Biochemist: The target is an MGMT family protein from Bacteria candidate phyla, with this sequence: MQNEPSALKKFAPDVFEYLTTIPKGKVTTYGQIARDLFLSTPRLVGKILHQNPDSSQFPCHRVVFSDGRLAPGYAFGGAKVQEQKLRAEGVIFKKNKVDLSKCLF

The starting antibody Fv is: VH: QVELVQSGAEVKKPGESLKISCKGSGYSFTNSTIGWVRQAPGKGLEWMGEIDVGFGDTEYSPSFQGQVTISADKSISTAYLQWSSLKASDTAMYYCARLSRDNSGLEYWGQGTLVTVSS VL: DIALTQPASVSGSPGQSITISCTGTSSDDDVLNYVSWYQQHPGKAPKLMIYEVSNRPSGVSNRFSGSKSGNTASLTISGLQAEDEADYYCSSYIFGKLRDVFGGGTKLTVL

A model of the two together, with the target as the first chain:
């Protein structure tokens, strides 16, 4: 058994780079990131995003659940702050969920 | 098509060691996370822990930390649950299950391995 | 200490709708983010019915729906059928704790 870096350490740079490709007014999902980066589970994406060192450089607020729900565990102020940031960027909501038919990256 | 096949039922005595297996088939097994779930007779489901098969990273429920070892051999598409010293209270059905790559649920389940520990 | 509380049993008649609740013991908003629902018939492995609160895996009937309000997730089964009689478990991935927790289970009886 090797002393390999964990999957979190291995893939964190790739996930943070992926975030920089999501434009204002658009969102993606934990599952889509996991699929695009060949990760084993959306849970790994959640773990990585929680360690985001700089929300202004790495826009983790643009990642939502597969049904458009916001993340109560959003590290920079919870779902209310995430909603405020997304609305300021022009993301369209349907009730209290992001309208993925219009805003999915 | 993903399938998880677990090793057969075990009858053991307290103090004995045991390693049960969960063999996956399907293209993406080695890029997956396998969880272990216990169900004592007549009781509910309890999450024990999980392993990222490709990297060997494990997470354990606090209730099972130090009580079992979760491991995997990706070369033969197999995950393991292991006890160094069984107790009568370890009598239960043990399921392995694979997390979906598209969601956070335990989407594919093995058939279960019944472990009976009695003197 | 985080737990998910379900009623021990619920019942309904064929054709009716029923709802099974799953309540977190903490007011922490993270408790019910990744709620899943599992159906388990006697002697069989659990089957995933709902993931991420409200989504159905492929092959699961649209009679099954999930929702969340506050610190309670709900599984609703419409048009009850005899084969829906089973045990139902909620679970949630607890984001801040990096682990899953299962509820105690609910026995559904179709009368």
């Amino acid at each position: 058994m090797q002393n390999e870096p964990s999957a979190l350490k291995k893939f964190a740079p790739d996930v943070f780079e992926y975030l920089t490709t999501i434009p204002k007014g658009k969102v993606t999902t934990y599952g889509q990131i996991a699929r695009d980066l060949f990760l084993s589970t959306p849970r790994l994406v959640g773990k990585i995003l929680h360690q985001n060192p700089d929300s202004s450089q790495f826009p983790c607020h643009r990642v939502v659940f597969s049904d458009g729900r916001l993340a109560p565990g959003y590290a920079f102020g919870g779902a209310k702050v995430q909603e405020q940031k997304l609305r300021a960027e022009g993301v369209i909501f349907k009730k209290n969920k992001v309208d993925l038919s219009k805003c999915l990256f | 098509q993903v399938e998880l096949v677990q090793s057969g039922a075990e009858v053991k005595k307290p103090g004995e060691s045991l390693k049960i297996s969960c063999k996956g088939s399907g293209y993406s097994f080695t890029n997956s996370t396998i969880g272990w779930v216990r169900q004592a007779p007549g009781k509910g489901l309890e999450w024990m822990g999980e392993i990222d098969v490709g990297f060997g990273d494990t997470e354990y429920s606090p209730s099972f930390q130090g009580q079992v070892t979760i491991s995997a051999d990706k070369s033969i598409s197999t995950a393991y649950l292991q006890w160094s010293s069984l107790k009568a209270s370890d009598t239960a059905m043990y399921y392995c299950a694979r997390l979906s790559r598209d969601n956070s649920g335990l989407e594919y389940w093995g058939q279960g391995t019944l472990v009976t520990v009695s003197s | 200490d985080i737990a998910l509380t379900q009623p021990a049993s619920v019942s309904g008649s064929p054709g009716q709708s029923i709802t099974i609740s799953c309540t977190g013991t903490s007011s922490d908003d993270d408790v019910l983010n990744y709620v899943s629902w599992y159906q388990q018939h006697p002697g069989k492995a659990p089957k995933l019915m709902i993931y991420e609160v409200s989504n159905r895996p492929s092959g699961v009937s649209n009679r099954f729906s999930g929702s969340k309000s506050g610190n309670t997730a709900s599984l609703t089964i419409s048009g009850l059928q005899a084969e829906d009689e089973a045990d139902y478990y909620c679970s949630s991935y607890i984001f801040g704790k990096l682990r899953d927790v299962f509820g105690g289970g609910t026995k559904l009886t179709v009368l």

Structural biologist: Every structure and outcome we discuss is a computed prediction, not an experimental measurement.

Biochemist: Number each chain sequentially, with H: for heavy, L: for light and no prefix for the target. What do L:E52→T and L:V53→W do in CDR-L2?

Structural biologist: The variant underperforms in silico, so the start remains the working design. Originally, L:E52 hydrogen-bonds to S66 and L:V53 rests against R69. The variant cannot be placed reliably on the target. Threonine may be too short, or tryptophan too bulky, but their effects cannot be separated.

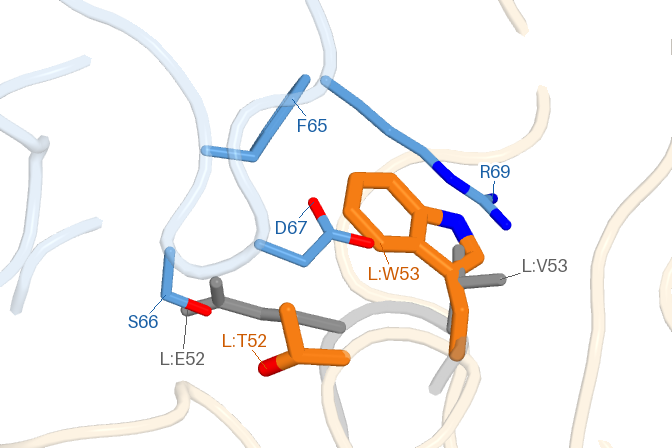
L:E52→T and L:V53→W near F65, S66, D67 and R69, with old side chains gray, new ones orange and target residues blue. Each close-up shows one of several predicted models, with close polar atoms joined by dashes; the text goes by what most predictions agree on, which may be fewer bonds.

Biochemist: What about H:F55→N in CDR-H2?

Structural biologist: Predicted affinity falls, and phenylalanine stays. Its ring lies against A7, K10 and F11 on a target helix. No dependable binding geometry emerges with asparagine, but I infer that a small polar amide covers this largely nonpolar patch poorly.

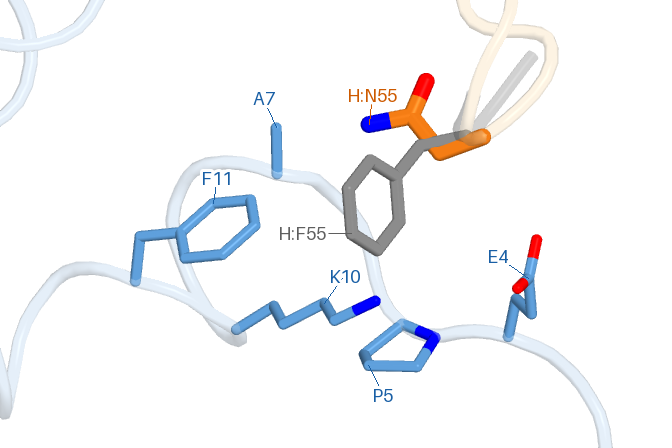
H:F55→N beside target residues A7, K10 and F11.

Biochemist: How do L:F95→L and L:L98→N fare in CDR-L3?

Structural biologist: Together they outperform the start in silico and give the new working design. Phenylalanine at L:95 contacts G46, whereas leucine meets G46, K47 and H50. L:N98 preserves the contact with K47. Elsewhere, H:N31 gains a hydrogen bond to the S40 backbone, and L:N33 leaves F65. A branched side chain may fit this helix better than a flat ring, though either substitution could be responsible.

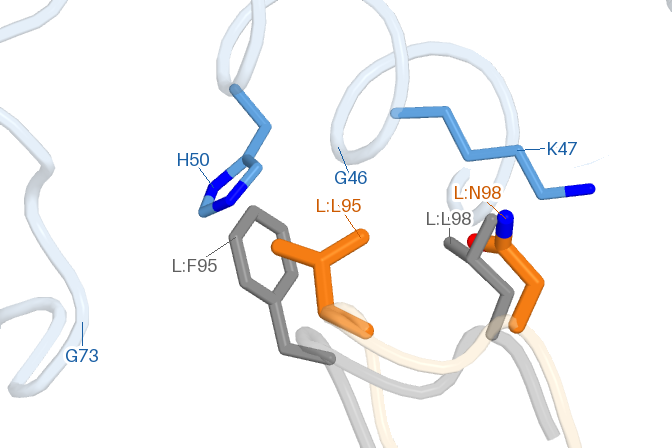
L:F95→L and L:L98→N with target residues G46, K47 and H50.

Biochemist: Suppose H:S104→R in CDR-H3 is combined with L:E52→D.

Structural biologist: The predicted effect is negative, and neither is kept. In the working design, the H:S104 backbone hydrogen-bonds to R43, while L:E52 bonds to S66 and, through its own backbone, R69. The variant's contacts are too uncertain to describe. Arginine might repel R43, or the shorter aspartate might fall short of S66.

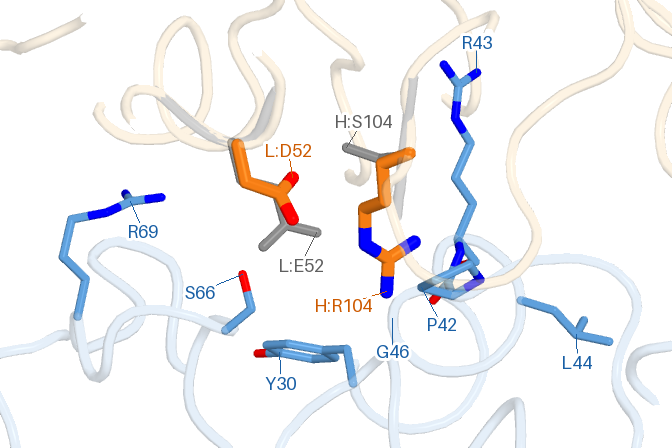
H:S104→R and L:E52→D laid onto the earlier design's pose, with target residues Y30, R43, S66 and R69.

Biochemist: And H:T33→E in CDR-H1 with H:D57→L in CDR-H2?

Structural biologist: That pair is predicted to be severely damaging and is dropped. H:T33 hydrogen-bonds to S40, while H:D57 touches S6 and bonds to the A7 backbone. Leucine's side chain cannot form such a bond, and glutamate adds length and charge near S40. Either could matter, but the variant has no trustworthy placement to check.

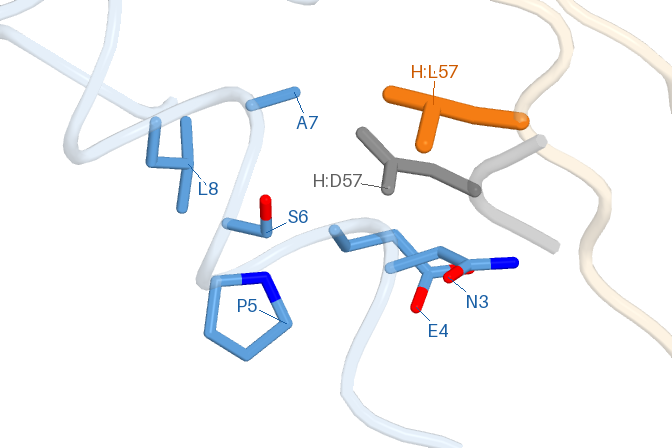
H:D57→L alongside the target stretch from N3 to L8.

Biochemist: Does L:N55→H in CDR-L2 change anything?

Structural biologist: It is predicted to be tolerated, with no clear gain, so the working design stands. Histidine keeps asparagine's hydrogen bond to S66 and settles its ring against S66 and D67. Meanwhile L:N33 regains F65, and H:N31 loses its packing against S40. Either polar side chain seems adequate.

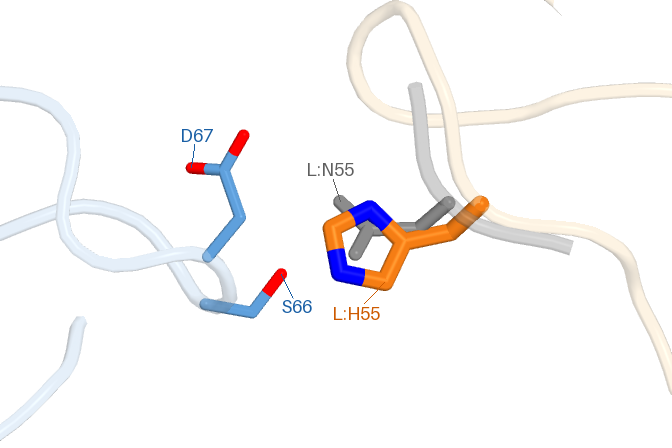
L:N55→H next to target residues S66 and D67.

Biochemist: What happens with H:S100→A in CDR-H3?

Structural biologist: Predicted affinity holds level, and serine is retained. Both residues only graze S40, T41 and P42, so the hydroxyl probably contributes little. Added packing between H:D102 and R35 brings no evident benefit.

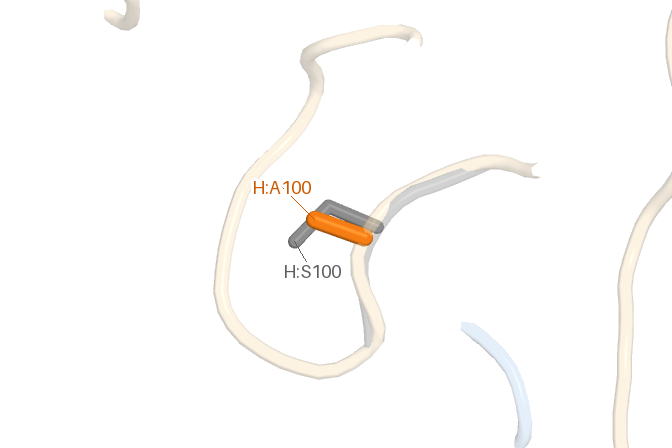
H:S100→A, with no target residue close enough to be drawn.

Biochemist: And H:N103→H, in the same loop?

Structural biologist: The predicted effect is neutral, so it is not adopted. Asparagine and histidine alike sit at the fringe of T41 and P42, where the ring apparently finds little to engage.

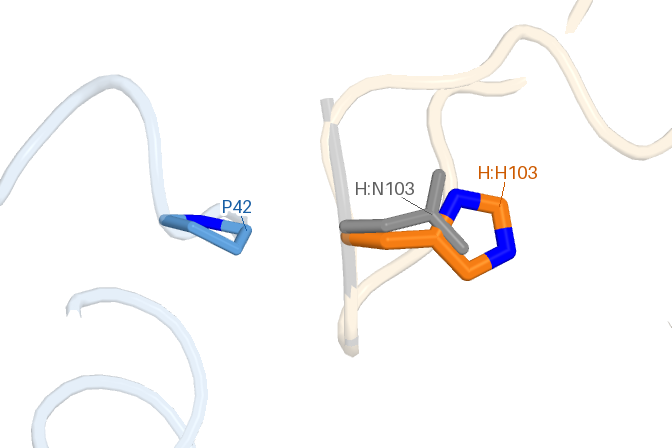
H:N103→H near target residue P42.

Biochemist: In CDR-L1, what does L:N33→D do?

Structural biologist: It performs about as well in silico as the working design, which is unchanged. Asparagine contacts P72, and aspartate contacts both P72 and F65. Their shapes are similar, and the added charge seems to matter little.

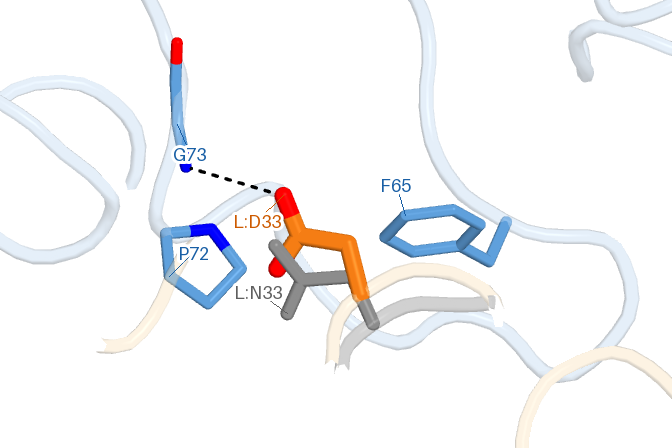
L:N33→D with target residues F65, P72 and G73.

Biochemist: What if L:N33→D comes with H:S104→Q?

Structural biologist: Predicted affinity is again about the same, and neither goes forward. L:D33 stays against P72. Glutamine keeps the backbone hydrogen bond to R43 and adds side-chain bonding and packing there. H:D102 gains packing with R35, while H:N31 loses it with S40. Extra polar contact need not pay, perhaps because polar groups must shed water to make it.

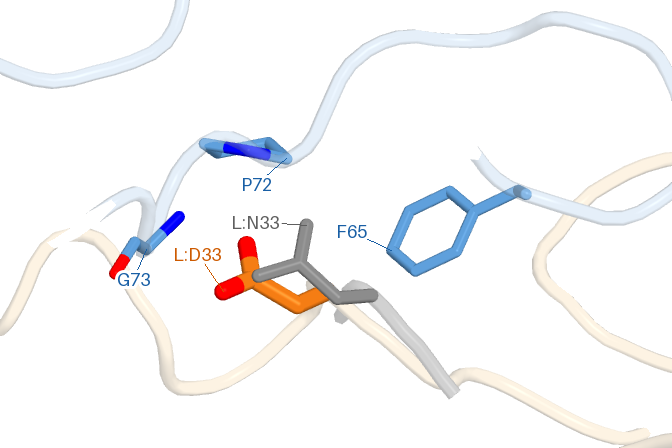
L:N33→D in the paired variant, near target residues F65, P72 and G73.

Biochemist: How does H:T33→D do by itself?

Structural biologist: It underperforms in silico, so threonine stays. Both residues hydrogen-bond to S40, and the contacts do not explain the loss. A cost for partly burying a negative charge is plausible, and would also fit the earlier variant with glutamate here.

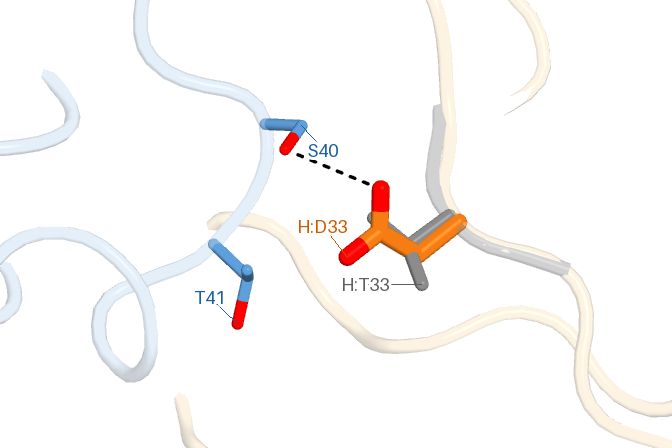
H:T33→D beside target residues S40 and T41.

Biochemist: What is the prediction for L:Y93→Q in CDR-L3?

Structural biologist: It is predicted to be damaging and is set aside. Tyrosine lies against R43; glutamine does too, and adds a hydrogen bond. L:N33 and L:L95 also pick up F65. However, hydrogen bonds disappear between H:S104 and R43, H:N31 and S40, and L:S54 and D67. The aromatic ring may hold R43 in a way that suits the wider interface.

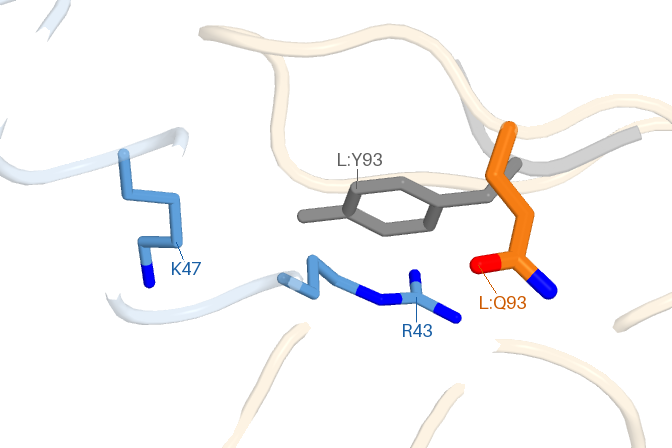
L:Y93→Q with target residues R43 and K47.

Biochemist: And H:S104→M?

Structural biologist: Predicted affinity rises, and this becomes the working design. Methionine keeps serine's backbone hydrogen bond to R43 while nestling against Y30, P42 and R43. H:D102 gains packing with R35, though L:L95 loses K47. A flexible, nonpolar chain probably suits the tyrosine and proline rings better than the polar glutamine or charged arginine seen earlier.

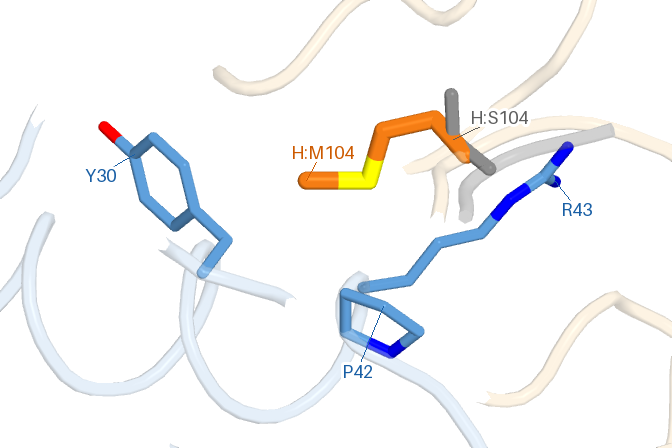
H:S104→M among target residues Y30, P42 and R43.

Biochemist: On that background, what does H:S100→V do?

Structural biologist: Its predicted effect is negative, so serine remains. Valine, like serine, only skims S40, T41 and P42, so direct contacts offer no explanation. H:R101 now meets A34 and R35, and H:N31 loses packing with S40. Since alanine is tolerated, I suspect that valine's branched bulk shifts the loop.

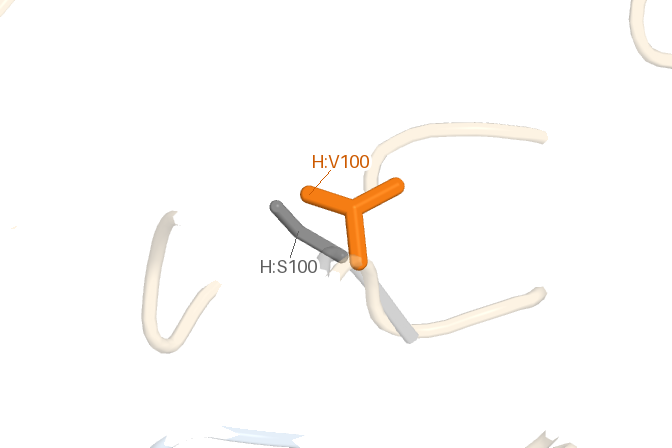
H:S100→V, with no target residue near enough to show.

Biochemist: How about L:Y34→W in CDR-L1 together with L:N55→H?

Structural biologist: This variant outperforms the working design by a wide margin in silico and replaces it. Tyrosine at L:34 hydrogen-bonds to Y30 and touches F65, whereas tryptophan presses against both rings. L:H55 keeps the hydrogen bond to S66, with packing shifting from D67 to S66. Framework residue L:K68 gains contact with R69, and L:E52 loses its bond to the S66 backbone. Because L:N55→H alone is neutral on an earlier background, tryptophan's broader aromatic surface is the likelier cause, although the two may cooperate.

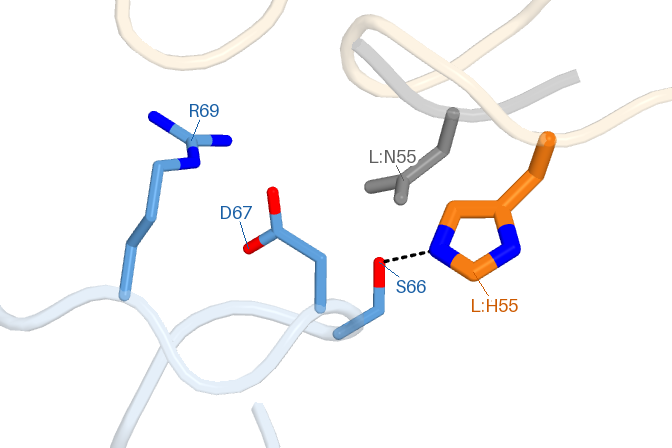
L:N55→H with target residues S66, D67 and R69.

Biochemist: What follows from H:R101→N in CDR-H3?

Structural biologist: It is predicted to be tolerated, without an advantage, so arginine stays. Arginine only brushes A34, F38, L39, S40 and P42. Asparagine hydrogen-bonds to the S40 backbone, but H:M104 loses Y30, and those changes may cancel.

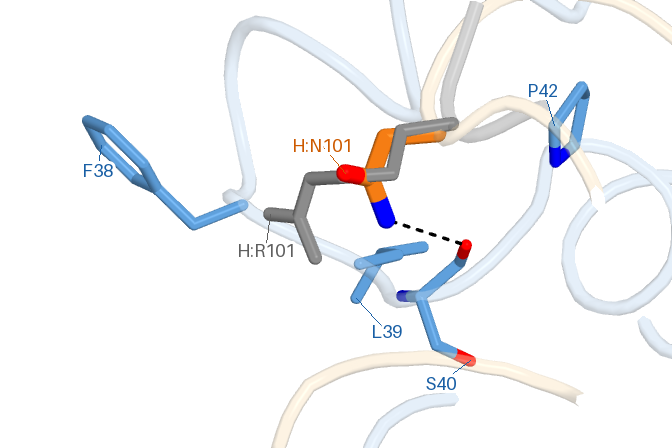
H:R101→N near target residues F38, L39, S40 and P42.

Biochemist: And L:E52→I?

Structural biologist: Predicted affinity falls sharply, and glutamate is kept. Its hydrogen bond to S66 vanishes, with isoleucine scarcely reaching S66 or R69. The heavy chain also loses hydrogen bonds from H:N31 to the F38 backbone and from H:T33 to S40, plus the packing of H:D102 against R35. Glutamate's reach and polarity may help seat the whole Fv, which would fit the variants carrying threonine and aspartate here.

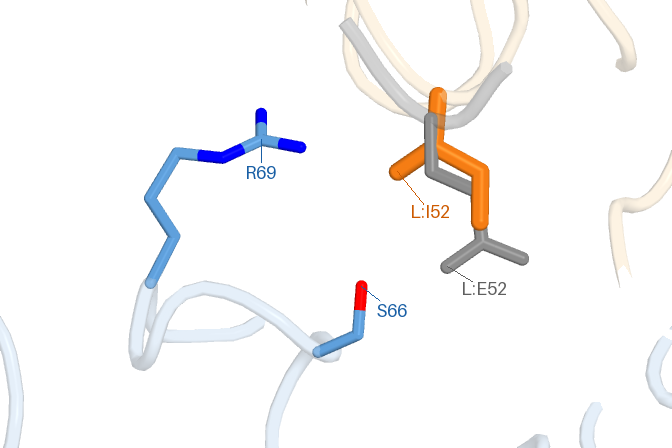
L:E52→I beside target residues S66 and R69.

Biochemist: Which design comes out best overall?

Structural biologist: The one carrying H:S104→M, L:Y34→W, L:N55→H, L:F95→L and L:L98→N. It far outperforms the start in silico, and its interface is confidently predicted. Its sequence is: VH: QVELVQSGAEVKKPGESLKISCKGSGYSFTNSTIGWVRQAPGKGLEWMGEIDVGFGDTEYSPSFQGQVTISADKSISTAYLQWSSLKASDTAMYYCARLSRDNMGLEYWGQGTLVTVSS VL: DIALTQPASVSGSPGQSITISCTGTSSDDDVLNWVSWYQQHPGKAPKLMIYEVSHRPSGVSNRFSGSKSGNTASLTISGLQAEDEADYYCSSYILGKNRDVFGGGTKLTVL

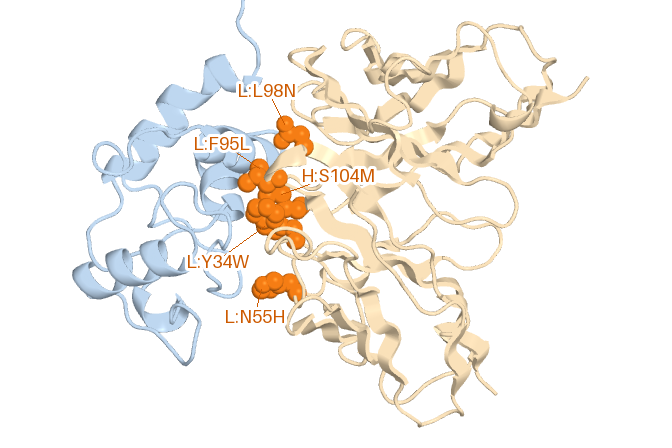
The whole final complex, with the target pale blue, the binder pale orange and side chains that differ from the start as orange spheres.

Biochemist: So what does this target want from a binder?

Structural biologist: The predictions favor nonpolar packing alongside well-placed polar partners. In the final model, acidic side chains meet the target's basic ones: H:E50 and L:D100 form salt bridges with R43, H:E59 with K47, and H:D102 with R35, though no variant tests them.

For packing, the predictions favor aromatic rings at H:55 against A7, K10 and F11 and at L:93 against R43, with methionine at H:104 reaching Y30 and P42. Tryptophan at L:34 and leucine at L:95 also look favorable, on evidence from paired substitutions. Among polar contacts, they favor glutamate at L:52 and asparagine or histidine at L:55 for S66, and neutral threonine at H:33 for S40.

They argue against small amides at H:55 or L:93, an acid at H:33, branched bulk at H:100 and a nonpolar replacement for L:E52. An added hydrogen bond is not, by itself, a reason to expect tighter binding.